# Changing an antibody Fv against a putative snRNP Sm-like protein

Target, a putative snRNP Sm-like protein from Methanopyri: MRPHDCLRDFLDDIVIVELKTGKTLRGRLVSFDGHLNLVLDDCVEIDEDSEVRLGRVLIRGDSVTLISPAEVG

Starting Fv, numbered sequentially along each chain: VH: EVQLVESGGGLVQPGGSLRLSCAASGFTSDKYYIHWVRQAPGKGLEWVASIRMKNGNAYYADSVKGRFTISADTSKNTAYLQMNSLRAEDTAVYYCARFTFTYSGRGYELETYWGQGTLVTVSS VL: DIQMTQSPSSLSASVGDRVTITCRASQDISNNLAWYQQKPGKAPKLLIYSASSLQSGVPSRFSGSRSGTDFTLTISSLQPEDFATYYCQQISYFNPPLTFGQGTKVEIK

A model of the two together, with the target as the first chain:
Amino acid sequence: MRPHDCLRDFLDDIVIVELKTGKTLRGRLVSFDGHLNLVLDDCVEIDEDSEVRLGRVLIRGDSVTLISPAEVG
Amino acid sequence: EVQLVESGGGLVQPGGSLRLSCAASGFTSDKYYIHWVRQAPGKGLEWVASIRMKNGNAYYADSVKGRFTISADTSKNTAYLQMNSLRAEDTAVYYCARFTFTYSGRGYELETYWGQGTLVTVSS
Amino acid sequence: DIQMTQSPSSLSASVGDRVTITCRASQDISNNLAWYQQKPGKAPKLLIYSASSLQSGVPSRFSGSRSGTDFTLTISSLQPEDFATYYCQQISYFNPPLTFGQGTKVEIK
């Protein structure tokens, strides 16, 4: 079983996504395909002391190094 | 406060069955997995099975597929591991665990929760 | 599947020694690696996440670093309470399957 086989579990959840570039994104997972391409809504890019709002974002599956549900602490 | 407590371990003969429980308390979300991770005496950590509490989707290591069944009762915040057709190599301490990324506006932290473990011994 | 290869399998050291444990990922996992300490009879305890981020309450003598797919846990000055087994875990996906290194047992001379 590959880790991305579980993406259906994350639909409509707030997720964090890390990219191969080192960028960290947070957004609501709206959809995905068999190549791990993702659509996030209300997406923000997290920087050390700031968030850059991106809105709706398509993320190439081959750029993703981490995806996980996130919870408010 | 957040806790996971395993129960149900014991001594059983090969071919036998046991049911383990992982009772969770203090958690406010069902959006994460409960994992079972076992450790044979003197050996490393081995993932066994996981369940997504929100929807009941279950995942198994190849070594236990077809013999073990993981389930959840969300009304009790409890996950179960039904172990059938037990073999000597299933002898281990069984831990349940939950891993969570949390955020609070400035960054993300990993939080890990493990139970104390419950010993399963499969021996003639 | 990602495999984590950990070395050494065991080591002996004296109080005050610098100890280095290595974990290699079978493919690029970015900084998505955690280190755990496990003492006999206890569950694993998180020390470091994201390769180098020290968990709250963990002594500063513990540190983590990354070079490509090679990850290192360092204990700068070994203390008696550091006698334990250490595991790495890839954390790119905290959904199954979970993938751990084989462990490194640290013994105090």

All structures and binding outcomes here are computed predictions, not laboratory measurements.

## VL Y93E

VL Y93 rests against target P3 and I67. Does the Y93E mutant retain, exceed or fall short of the binding of the starting design, our baseline?

It is predicted to fall far short. The model cannot place this mutant with confidence, but a charged glutamate plausibly suits these nonpolar neighbours poorly.

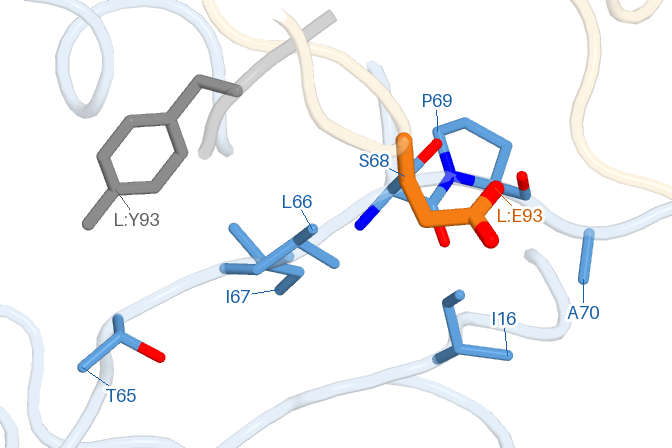
VL Y93E overlaid on the baseline pose near target I67, with the old side chain gray, the new one orange and target residues blue. Throughout, dashed lines are the polar contacts of just the one model drawn; the text counts only contacts that most of the models share.

## VH Y32K/T100H

VH Y32 hydrogen-bonds to the backbone of target A70 and E71, and both it and VH T100 lie against E71. Suppose Y32K/T100H is introduced: what happens to binding?

It is expected to weaken. No reliable pose emerges to explain why, and neither change can be blamed alone.

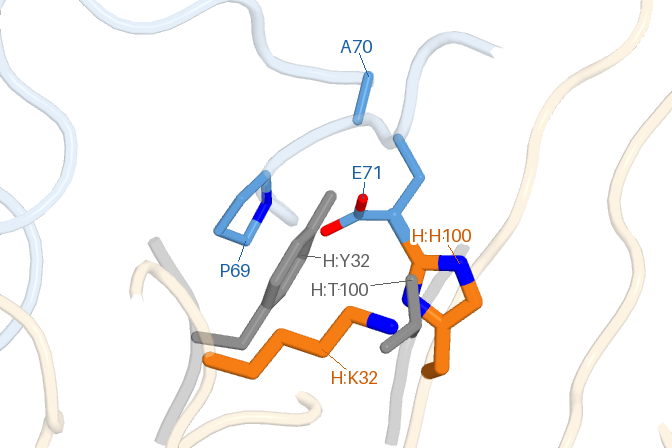
VH Y32K/T100H beside target P69, A70 and E71.

## VH R52Y

VH R52, in CDR-H2, touches target D9 and F10, hydrogen-bonds to the D9 backbone and forms a salt bridge with D13. Which way does affinity move with R52Y?

Predicted affinity moves upward, and this mutant becomes the baseline. Tyrosine still meets D9 and F10 and now hydrogen-bonds to D13, while VL F94 gains contact with target L36. A rigid ring beside F10 may be worth more than the salt bridge.

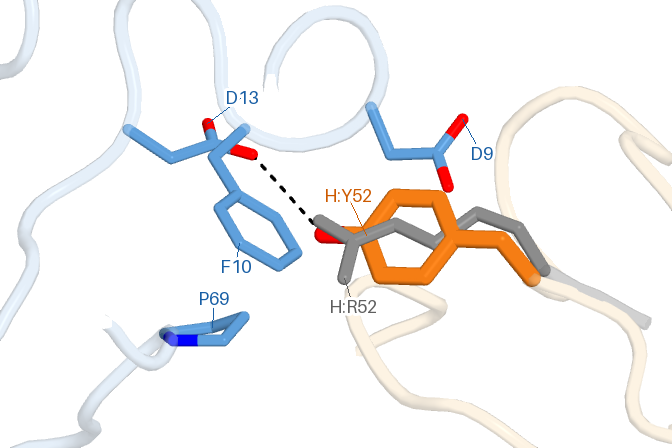
VH R52Y with target D9, F10 and D13.

## VH Y33V

VH Y33 hydrogen-bonds to target D9 and leans on F10. How does Y33V affect recognition of the target?

Modelled recognition suffers greatly. Valine makes no lasting contact, and VL P97 loses target M1. Valine has no hydroxyl to offer D9 and is probably too short to reach F10.

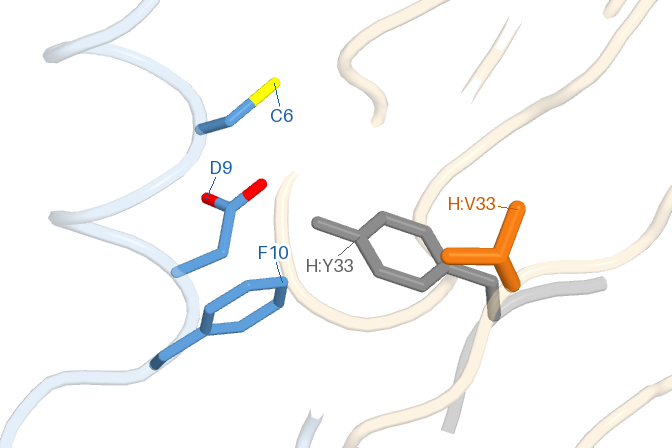
VH Y33V with target C6, D9 and F10.

## VH Y103V

VH Y103, in CDR-H3, touches target I14, R26 and A70 through V72, and its backbone bonds to those of E71 and G73. Does Y103V make a better binder?

No, predicted binding is about the same, so the baseline keeps tyrosine. Valine holds only the backbone bond to E71. Elsewhere, VL N95 gains target C6 and F10, VL F94 loses L36 and I67, and VH Y52 loses its bond to D13. Either the ring at 103 adds little or the shifts offset its loss.

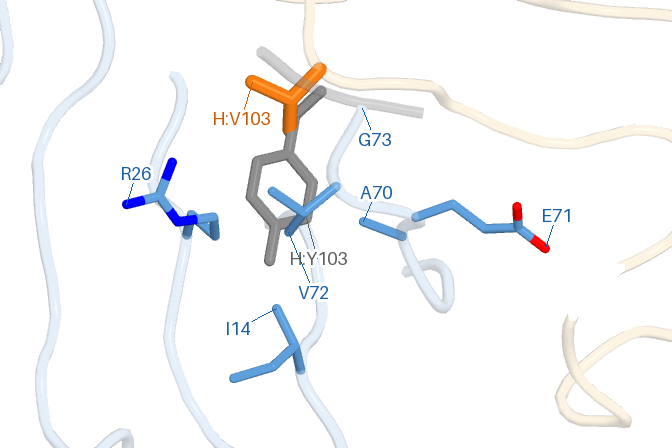
VH Y103V with target I14, R26 and A70 through G73.

## VH K54G/Y59G

VH K54 forms a salt bridge with target D13, while VH Y59 touches M1 and C6 and hydrogen-bonds to D9. Is K54G/Y59G affinity-enhancing, affinity-reducing or neutral?

It is strongly affinity-reducing in the prediction. Neither glycine keeps a stable contact, and VH Y52 slips off target F10. Stripping side chains from this acidic patch is the likely cause, though each change's share is unknown.

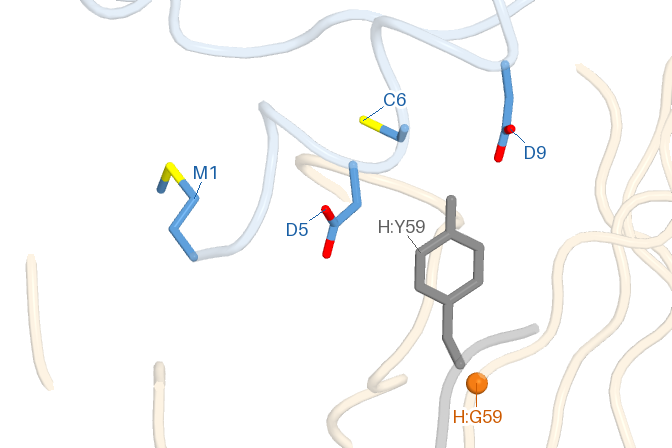
VH Y59G with target M1, D5, C6 and D9.

## VH Y59E/F101I

VH Y59 contacts target M1, C6 and D9. VH F101 sits against L66, S68 and A70, with a backbone bond to E71. Does Y59E/F101I match, exceed or fall short of the baseline?

Its computed binding falls far short. Isoleucine keeps the backbone bond and trades L66 for I16. Glutamate still touches M1 but loses C6 and D9 and lies near target D5. Repulsion between these acids is a plausible cost, though isoleucine may also contribute.

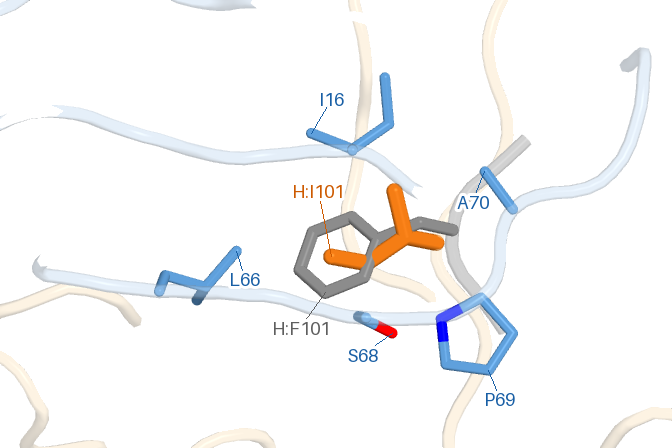
VH F101I with target I16, L66, S68 and A70.

## VH K31R

VH K31 lies against target D13 in a salt bridge. What would happen to binding with K31R?

The model predicts little difference, and lysine stays. Arginine touches D13 without the salt bridge, suggesting that this particular charge pair is dispensable.

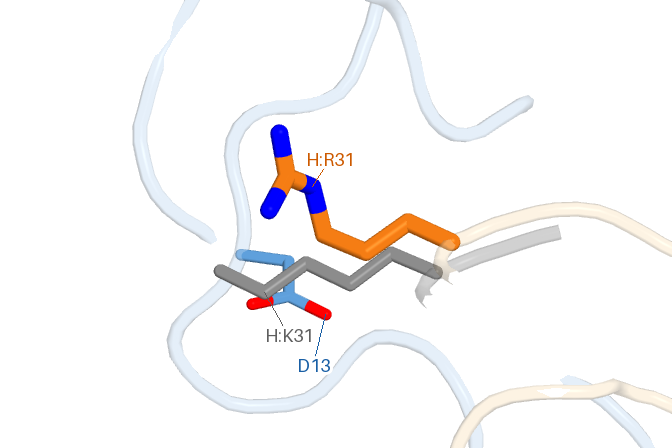
VH K31R beside target D13.

## VH Y52N/Y103Q

VH Y52 meets target D9, F10 and D13, while VH Y103 spans I14, R26 and the target's C-terminal tail. In which direction does Y52N/Y103Q move affinity?

Downward, according to the model. Asparagine touches only D9, and glutamine only hydrogen-bonds to R26. Since position 103 tolerates valine, the lost ring at 52 is the likelier cause, but this mutant does not isolate it.

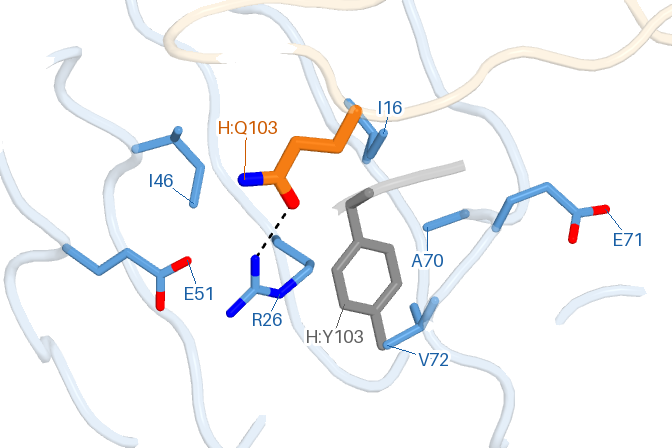
VH Y103Q with target R26, A70, E71 and V72.

## VL S30Y/N95G

VL S30, in CDR-L1, touches target T65, while VL N95, in CDR-L3, has no consistent partner in the baseline. What does S30Y/N95G do to recognition?

Predicted recognition improves, and both changes join the baseline. Tyrosine reaches target K20 as well as T65, and glycine just grazes C6 and F10. The ring may cover more surface while glycine eases the loop's turn, and either or both could account for the gain.

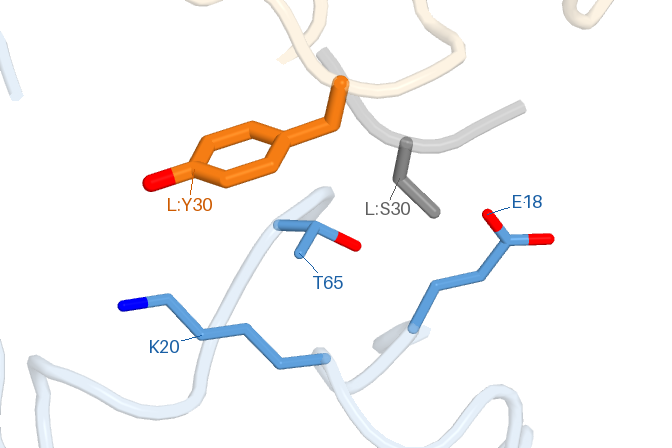
VL S30Y with target E18, K20 and T65.

## VL N32W

VL N32 hydrogen-bonds to the backbone of target T65. Does N32W make this a better binder?

No, it is predicted to be a worse one. Tryptophan keeps that bond, bonds to the T65 side chain and presses against E18, T65 and L66. However, VH T102 loses target G73, and VH Y103 loses R26 and A70. The added bulk may shift the Fv at the expense of CDR-H3.

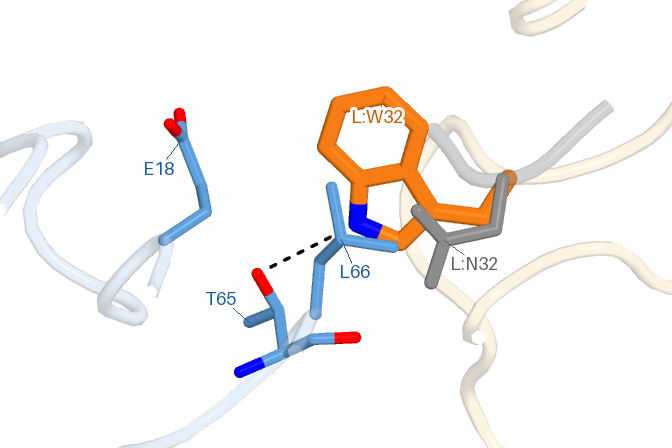
VL N32W with target E18, T65 and L66.

## VH Y52R / VL Y30S

VH Y52 contacts target D9, F10 and D13, and VL Y30 contacts K20 and T65. Is restoring arginine and serine, respectively, affinity-enhancing, affinity-reducing or neutral?

It sharply reduces predicted affinity. Arginine regains its D13 salt bridge and its bond to the D9 backbone, while serine loses K20. VL G95 apparently cannot sustain the gains without the tyrosines.

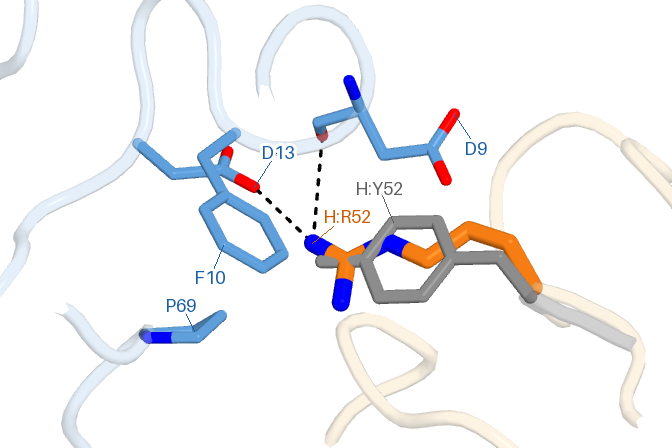
VH Y52R with target D9, F10 and D13.

## VL P97L

VL P97 has no persistent target contact in the current baseline. Does P97L retain, exceed or fall short of baseline binding?

It roughly retains the predicted binding, and proline stays. Leucine reaches target M1, and VL Y93 gains a backbone bond to I67. Touching a potentially mobile chain end may be worth little.

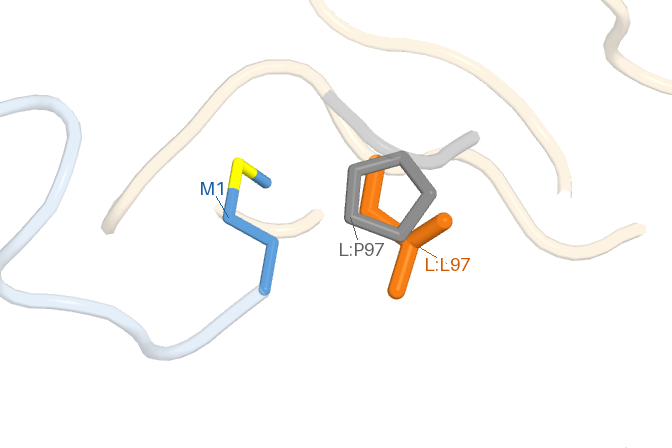
VL P97L beside target M1.

## VH F101W

VH F101 lies on target L66 and S68 and bonds to E71 backbone to backbone. Suppose F101W is introduced: how does binding respond?

It is expected to weaken. Tryptophan keeps the same partners, so the local contacts do not explain the drop. VH T102 loses target G73, hinting that the larger ring nudges the loop.

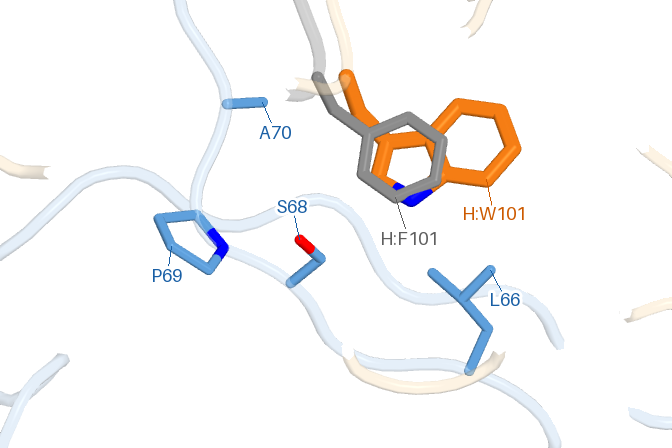
VH F101W with target L66, S68, P69 and A70.

## VH S29D/Y52R

VH S29 hydrogen-bonds to target E71, and VH Y52 contacts D9, F10 and D13. Where does affinity go with S29D/Y52R?

Computed affinity goes steeply downward. Aspartate sits near the similarly charged E71, and VH Y103 loses its packing against A70 and E71. Arginine again forms the D13 salt bridge. Repulsion and the missing ring may both contribute.

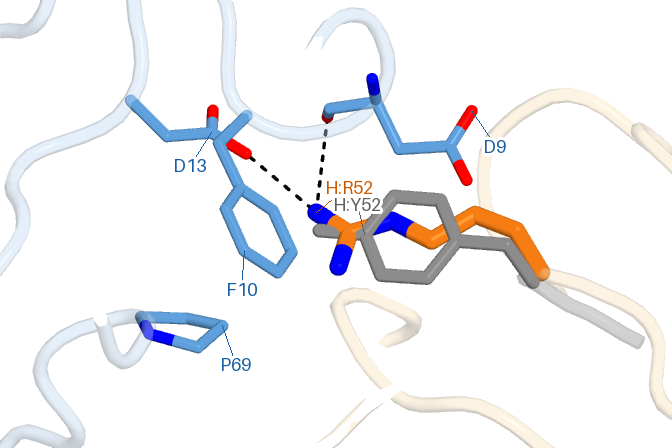
VH Y52R near target D9, F10, D13 and P69.

## VH Y52K/N55D

VH Y52 rests on target D9 and F10 and bonds to D13, while VH N55 hydrogen-bonds to D9. How does Y52K/N55D affect recognition?

Recognition is predicted to suffer badly. With no trustworthy pose, the reason is conjecture: lysine lacks the ring, and aspartate could repel D9.

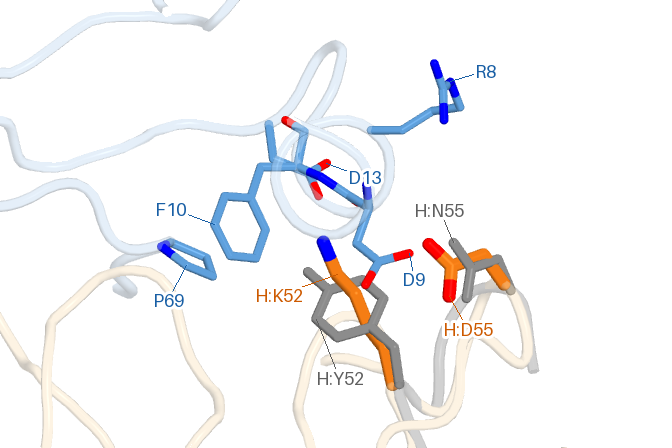
VH Y52K/N55D overlaid on the baseline pose near target R8, D9, F10 and D13.

## What this target wants

The best design carries VH R52Y and VL S30Y/N95G. It is predicted to bind far better than the starting Fv, with moderate confidence in the modelled interface.

Final Fv: VH: EVQLVESGGGLVQPGGSLRLSCAASGFTSDKYYIHWVRQAPGKGLEWVASIYMKNGNAYYADSVKGRFTISADTSKNTAYLQMNSLRAEDTAVYYCARFTFTYSGRGYELETYWGQGTLVTVSS VL: DIQMTQSPSSLSASVGDRVTITCRASQDIYNNLAWYQQKPGKAPKLLIYSASSLQSGVPSRFSGSRSGTDFTLTISSLQPEDFATYYCQQISYFGPPLTFGQGTKVEIK

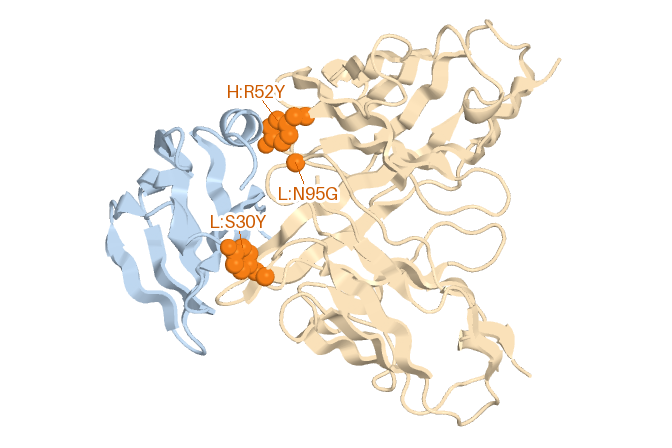
The final complex, with the target pale blue, the binder pale orange and side chains that differ from the start as orange spheres.

Around target D9, F10 and D13, the predictions favor aromatic rings that also donate hydrogen bonds. The clearest cases are tyrosines at VH 33 and 52, and at 52 tyrosine outperforms arginine despite the acidic neighbours. Keeping VH K54, N55 and Y59 also looks prudent, though that evidence comes from paired changes.

Along target T65 to S68, they favor side chains of fitting size and character: tyrosine over glutamate at VL 93, and VH F101 and VL N32 over the bulkier tryptophan. VL Y30 and G95 are favored as a pair. At VH 103, valine keeps the backbone bond to target E71 and does about as well as tyrosine, and VH K31R and VL P97L are likewise tolerated.

The predictions argue against trimming the side chains that reach target D9 and F10 and, less directly, against placing acids near target D5, D9 or E71. Extra contacts alone do not ensure better predicted binding.